Nanobody variants against bacterial ribosomal protein bS6

The target was the bacterial small ribosomal subunit protein bS6.

Target sequence: MKDFYYETMYILRADLTEEQVEQAIAKYQTLLTEAGAEVQDTQHRGKRRLAYLINKQREGIYVQINYTGDGSQIAPLERALRLSEEVLRFLTVKQEVRPPAPVAVEA

Starting nanobody sequence: QLQLVESGGGLVQAGGSLRLSCTASGSAGEMGWFRQGPGKEREFVAVIETRSGPTYYVDSVKGRFTISRDNAKNTLYLQMNSLKSEDTAVYYCAARLSIFSPFNYWGKGTRVTVSS

All structures and outcomes described here were predicted by computation, and none was measured in an experiment.

(1) The first substitution was I99M (residues are numbered sequentially along each chain, not by an antibody scheme). Binder I99 packed against target M9, I11, F90 and L91. The variant ranked level with the starting design, which remained the parent, meaning the best design so far and the basis of the next variant. M99 kept target F90 and L91 but exchanged M9 and I11 for R89. A flexible, nonpolar side chain was apparently acceptable on this largely hydrophobic strand surface, without offering any advantage.

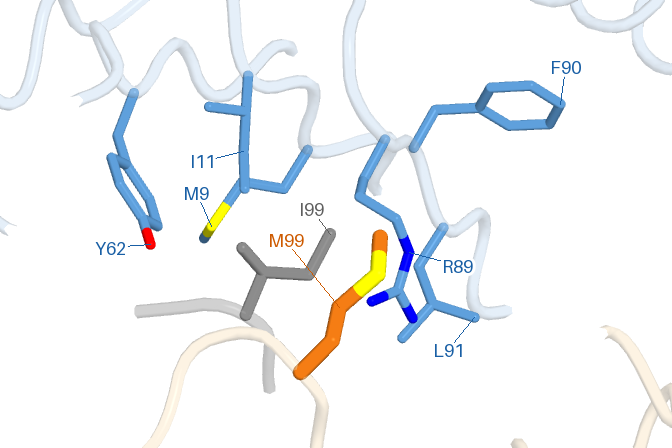
I99M near target M9, I11, F90 and L91, with the old side chain in gray, the new one in orange and target residues in blue. These views use one predicted model apiece and draw its polar contacts as dashes; the text goes by what most predictions agree on, which may be fewer bonds.

(2) R96M replaced a binder arginine that lay close to another positive charge, target R89. The variant underperformed in silico and was dropped. It could not be placed reliably on the target, so no contacts explained the loss. Removing an apparent charge repulsion was not enough to improve the design.

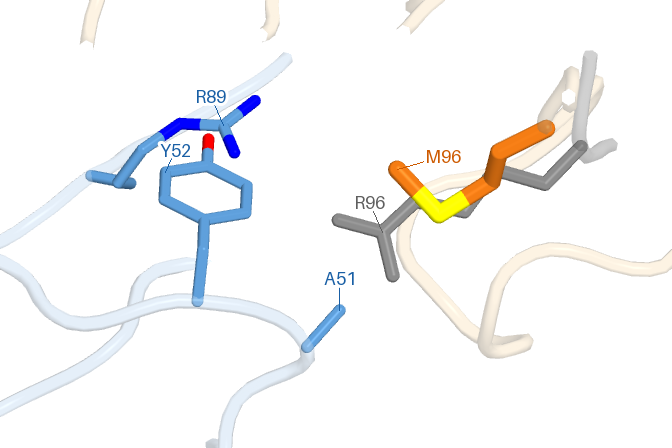
R96M with target A51, Y52 and R89.

(3) R51Y changed a binder residue that only grazed target T92 and K94. The ranking was essentially unchanged, and the parent stayed. The pose shifted, and Y51 found no consistent partner, which suggested that this position contributed little to the interface.

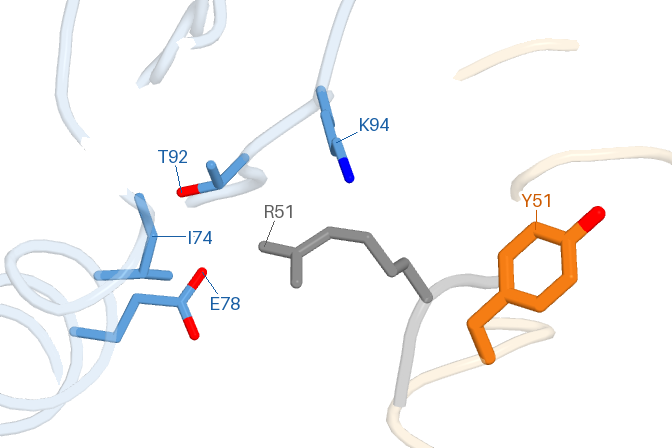
R51Y with target I74, E78, T92 and K94.

(4) Y56Q replaced a binder tyrosine that lay against target R89 and hydrogen-bonded to it. The modelled interaction got stronger, and this variant became the parent. In a shifted pose, Q56 rested against the target loop residue Y52, while binder I99 lost its contact with target F90. The slimmer polar side chain may have let the nanobody settle more favorably, though the contacts alone did not explain the gain.

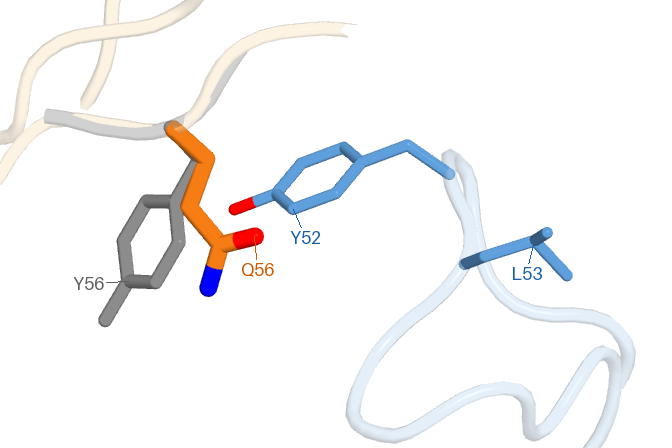
Y56Q with target Y52 and L53, the old binder superimposed on the new pose.

(5) R96Q put a neutral, polar side chain in place of the binder arginine, which still sat near target R89. The result was a large predicted loss, and the parent was retained. No dependable pose emerged. Since both methionine and glutamine had fared badly, the length or charge of arginine probably mattered in a way its contacts did not reveal.

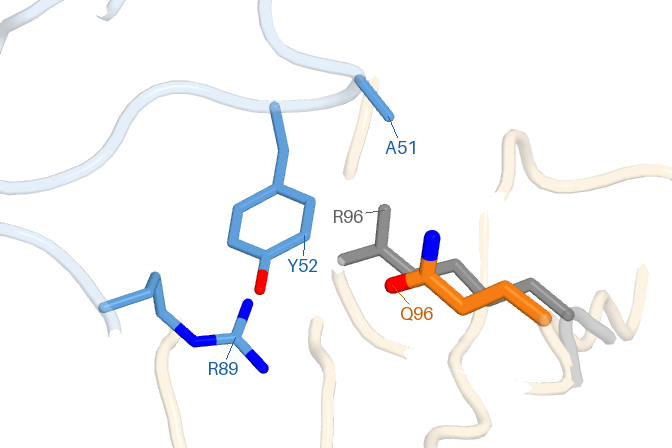
R96Q with target A51, Y52 and R89.

(6) F100L altered a binder residue that, in this parent, touched target M9, Y10, I11, Y62, F90 and L91. The variant ranked worse and was set aside. Its placement on the target was uncertain. Leucine preserved the nonpolar character, so hydrophobicity alone seemed insufficient here, and shape may also have counted.

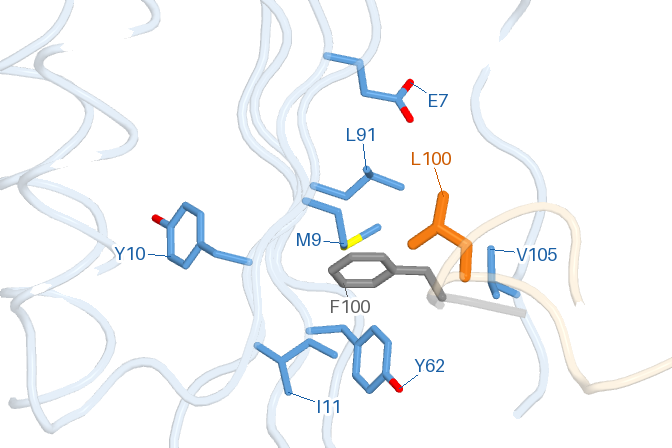
F100L with target M9, Y10, I11, Y62 and L91.

(7) G29Y and P54R were made together, at two binder positions that had no consistent contact with the target. The pair outperformed the parent in silico, and both were carried forward. The pose shifted, with Y29 lying against target L91 and R54 hydrogen-bonding to target Y52 while packing on target R89 despite their like charges. Binder Q56 gained hydrogen bonds to target R89 and the backbone of target L53, and binder I99 gained contact with target M9. Meanwhile, target R89 lost its salt bridges to binder E30 and E49 and was no longer close to binder R96. The new packing and hydrogen bonds plausibly outweighed the lost salt bridges, but this variant could not divide the credit between its substitutions.

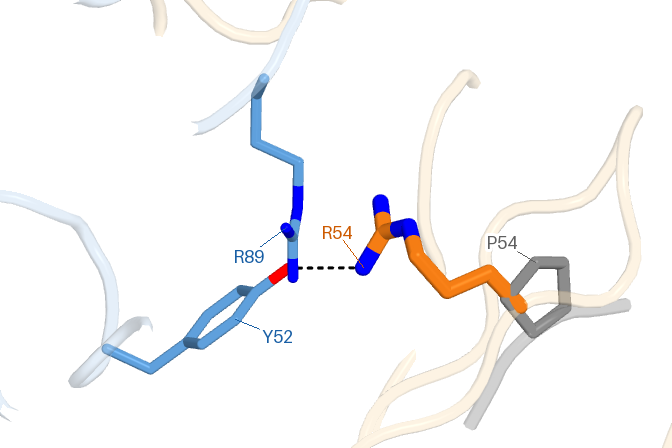
P54R with target Y52 and R89.

(8) I99F introduced an aromatic ring where the binder isoleucine lay on target M9, I11, F90 and L91. The modelled interaction became much weaker, so I99 stayed. F99 touched target I11, I54 and R89 in a shifted pose. Binder F100 picked up target Y10, I11 and F90, but binder Y29 left target L91, and target R89 lost its packing with binder R54 and its hydrogen bond with binder Q56. The rigid ring was probably too bulky to fit without displacing other parts of the interface.

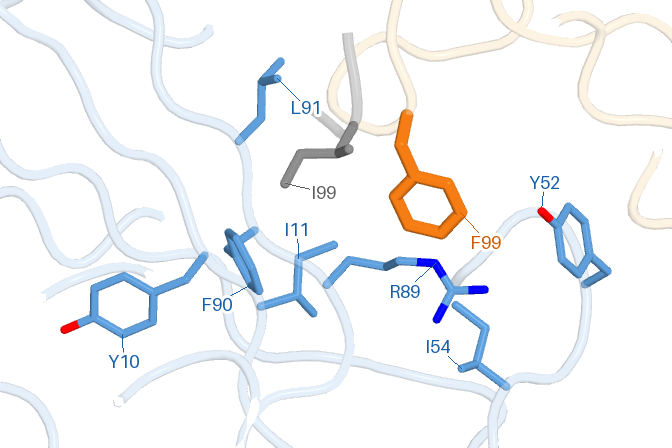
I99F with target I11, I54, R89, F90 and L91.

(9) V47A trimmed a binder framework residue that touched target Y52. This gave a predicted gain, and the variant became the parent. A47 still touched Y52, so the contacts offered no clear explanation. One possibility is that the smaller side chain left more room for the target's ring.

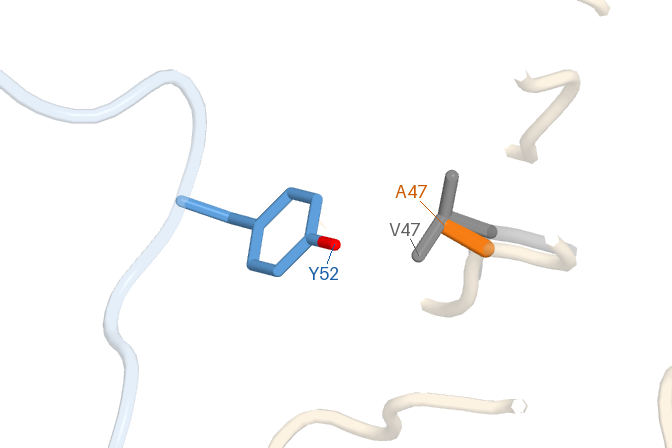
V47A beside target Y52.

(10) Y29I and I99Y were combined. In the parent, binder Y29 touched target L91, and binder I99 touched target M9, I11, F90 and L91. The variant ranked far worse and was discarded. I29 still reached L91, while Y99 kept all the old partners except M9. Binder F100 added target V63, and binder Q56 lost its hydrogen bond to the target L53 backbone. A ring at position 99 was a reasonable suspect after I99F, but either substitution could have contributed.

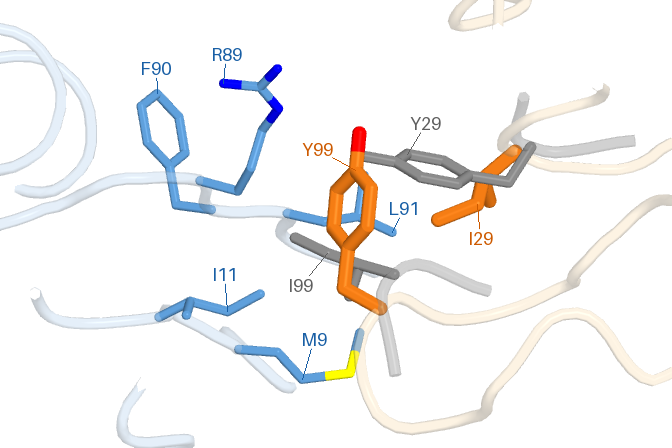
I99Y and Y29I with target M9, I11, R89, F90 and L91.

(11) F100P replaced the binder ring that now lay against target M9, R45, Y62 and Q64. A large predicted loss followed, leaving the parent in place. The variant had no reliable pose. Proline offers less reach for packing and restricts the backbone, so it may have both removed contacts and distorted the binding loop.

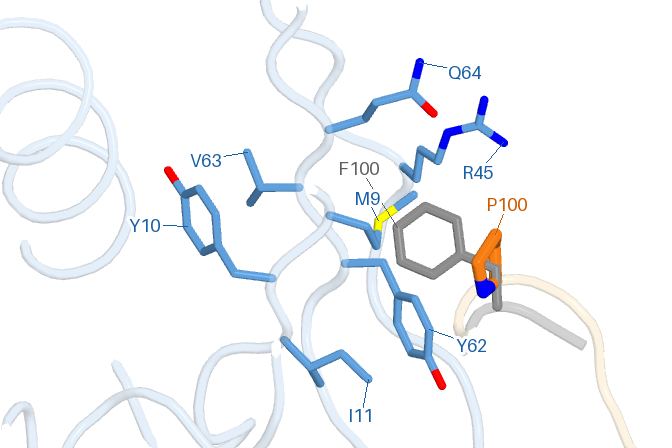
F100P with target M9, R45, Y62 and Q64.

(12) R96E reversed the charge of a binder residue that by now only brushed target A51 and Y52. The variant underperformed badly in silico and was not kept. Binder E96 and E30 both formed salt bridges with target R89. However, binder R54 no longer packed on R89, and binder Q56 lost its hydrogen bonds to target R89 and L53. The salt bridges appeared to compete with a more favorable arrangement, although the losses with neutral replacements suggested that removing arginine was costly in itself.

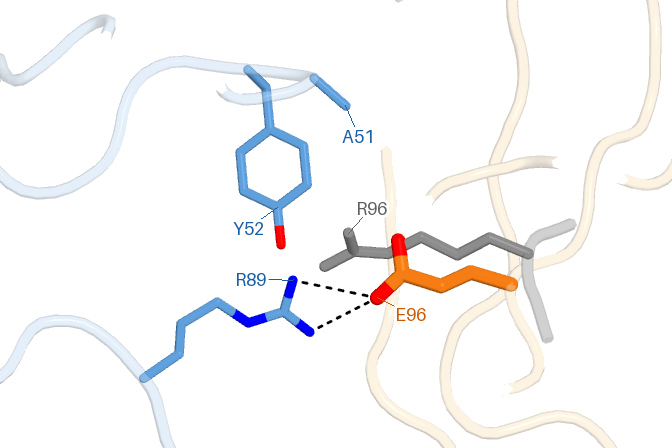
R96E with target A51, Y52 and R89.

(13) F100K placed a charge where the binder phenylalanine met target M9, R45, Y62 and Q64. It ranked worse than the parent, which was retained. The nanobody adopted a different pose, in which K100 hydrogen-bonded to the backbone of target L81, R82, S84 and V87, packed against target R82, L88 and F90, and made a backbone-to-backbone hydrogen bond with F90. Lysine was probably ill suited to the original, partly hydrophobic patch, and its new contacts elsewhere did not compensate.

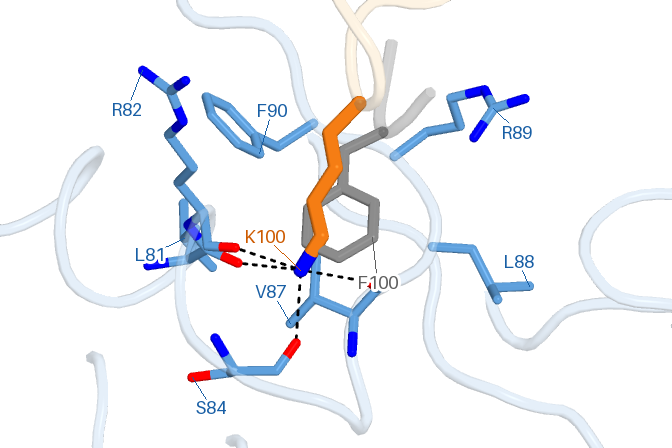
F100K with target L81, R82, S84, V87, L88 and F90, the old binder superimposed on the new pose.

(14) E30L removed a binder carboxylate from a side chain that hydrogen-bonded to target Y52 and packed against it. The modelled interaction weakened sharply, and E30 was kept. No trustworthy pose was obtained. A leucine side chain cannot form hydrogen bonds, which may account for the loss.

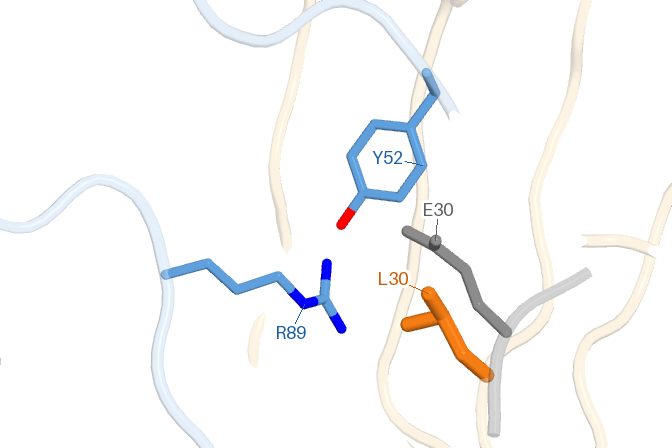
E30L with target Y52 and R89.

(15) E30Y exchanged the same binder partner of target Y52 for an aromatic residue. This variant ranked far below the parent and was dropped. Its position on the target was again uncertain. Tyrosine can form hydrogen bonds, so the two results suggested a more specific need for the charge or shape of glutamate.

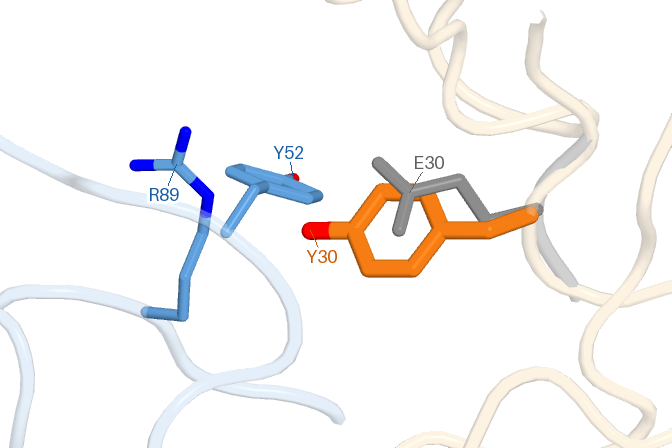
E30Y with target Y52 and R89, the variant superimposed on the parent's pose.

(16) R54T shortened and neutralized the binder arginine that lay against the like-charged target R89. The predicted loss was large, so the parent stood. T54 made no lasting target contact, and binder Q56 lost its hydrogen bonds to target R89 and the L53 backbone. Arginines can stack despite their charges, and R54 may have held this region in a geometry that suited Q56.

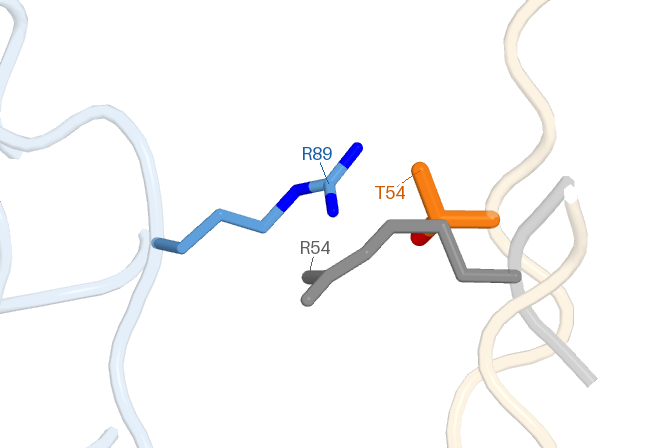
R54T with target R89.

(17) Y29L put an aliphatic side chain in place of the binder ring resting on target L91. The variant ranked much worse and was not carried forward. L29 scarcely reached L91. Binder R54 stopped packing on target R89, and binder Q56 lost its hydrogen bonds to target R89 and L53. Instead, R89 formed a salt bridge with binder E30, touched binder E49 and lay near binder R96, much as in the starting design. The reach of tyrosine probably helped to sustain the parent's arrangement.

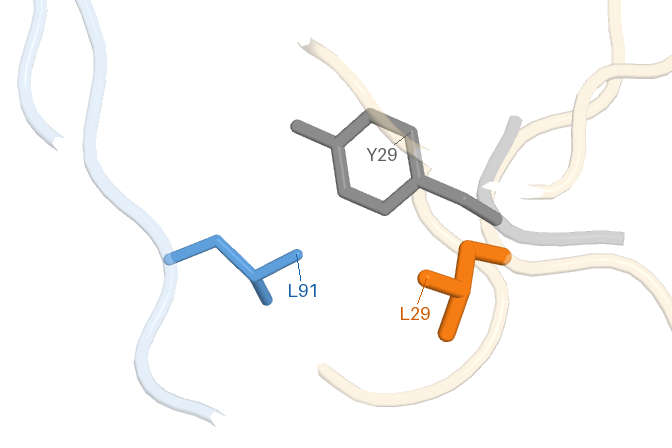
Y29L with target L91.

(18) F103V reduced a binder side chain that packed against target A51 and Y52. It underperformed by a wide margin in silico, and F103 stayed. The complex could not be modelled with confidence. Valine was probably too short to cover this target loop as the ring had.

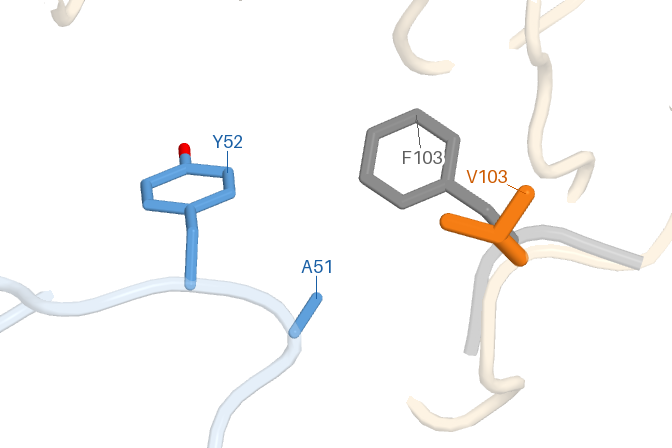
F103V with target A51 and Y52, the variant superimposed on the parent's pose.

(19) F100I put a beta-branched side chain at the binder position touching target M9, R45, Y62 and Q64. The variant ranked better and replaced the parent. I100 kept target M9 and Y62 and exchanged R45 and Q64 for R48, while binder R96 came to pack against target A51. An aromatic ring was therefore not required. The contrast with leucine suggested that the branching pattern mattered, although F100L had been tested on a different parent.

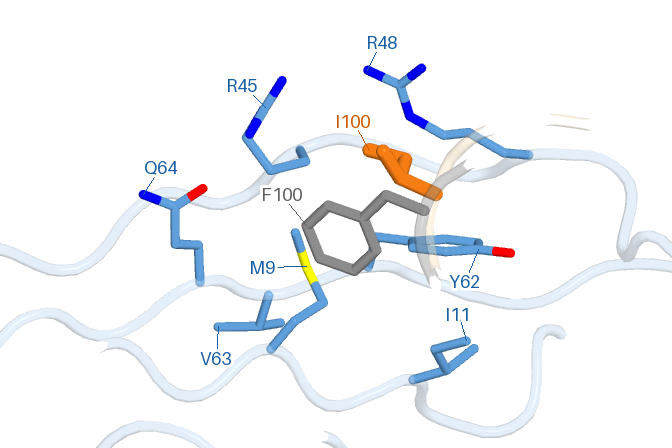
F100I with target M9, R45, R48, Y62 and Q64.

The best design overall carried G29Y, V47A, P54R, Y56Q and F100I. It ranked far better than the starting nanobody, and its interface was predicted with confidence.

Final sequence: QLQLVESGGGLVQAGGSLRLSCTASGSAYEMGWFRQGPGKEREFVAAIETRSGRTQYVDSVKGRFTISRDNAKNTLYLQMNSLKSEDTAVYYCAARLSIISPFNYWGKGTRVTVSS

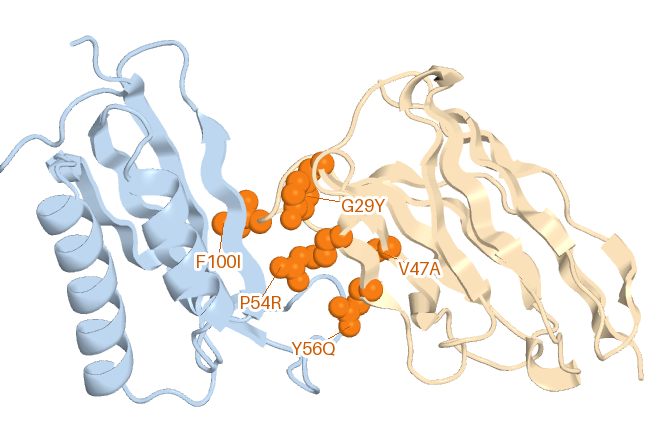
The whole final complex, with the target in pale blue, the binder in pale orange and the side chains that differ from the start as orange spheres.

Taken together, the predictions favored a binder that covered two areas of bS6. On the target strands, binder I99 lay against M9, I11, R89, F90 and L91, binder I100 against M9, R48 and Y62, and binder Y29 against L91. Position 99 suited a nonpolar side chain without a ring, either isoleucine or methionine. Position 100 favored isoleucine over phenylalanine, and position 29 favored tyrosine over the shorter leucine. At the target loop, Y52 was surrounded by the binder's aromatic F44 and F103, small A47, hydrogen-bonding E30 and polar Q56, while binder R96 touched target A51. Target R89 was best engaged by packing from binder R54 and a hydrogen bond from binder Q56.

The predictions disfavored a ring at binder position 99, leucine, proline or lysine at 100, a short side chain at 103, and leucine or tyrosine at 30. They also disfavored every tested replacement of binder R54 or R96, even those that removed a like charge near target R89 or created a salt bridge with it.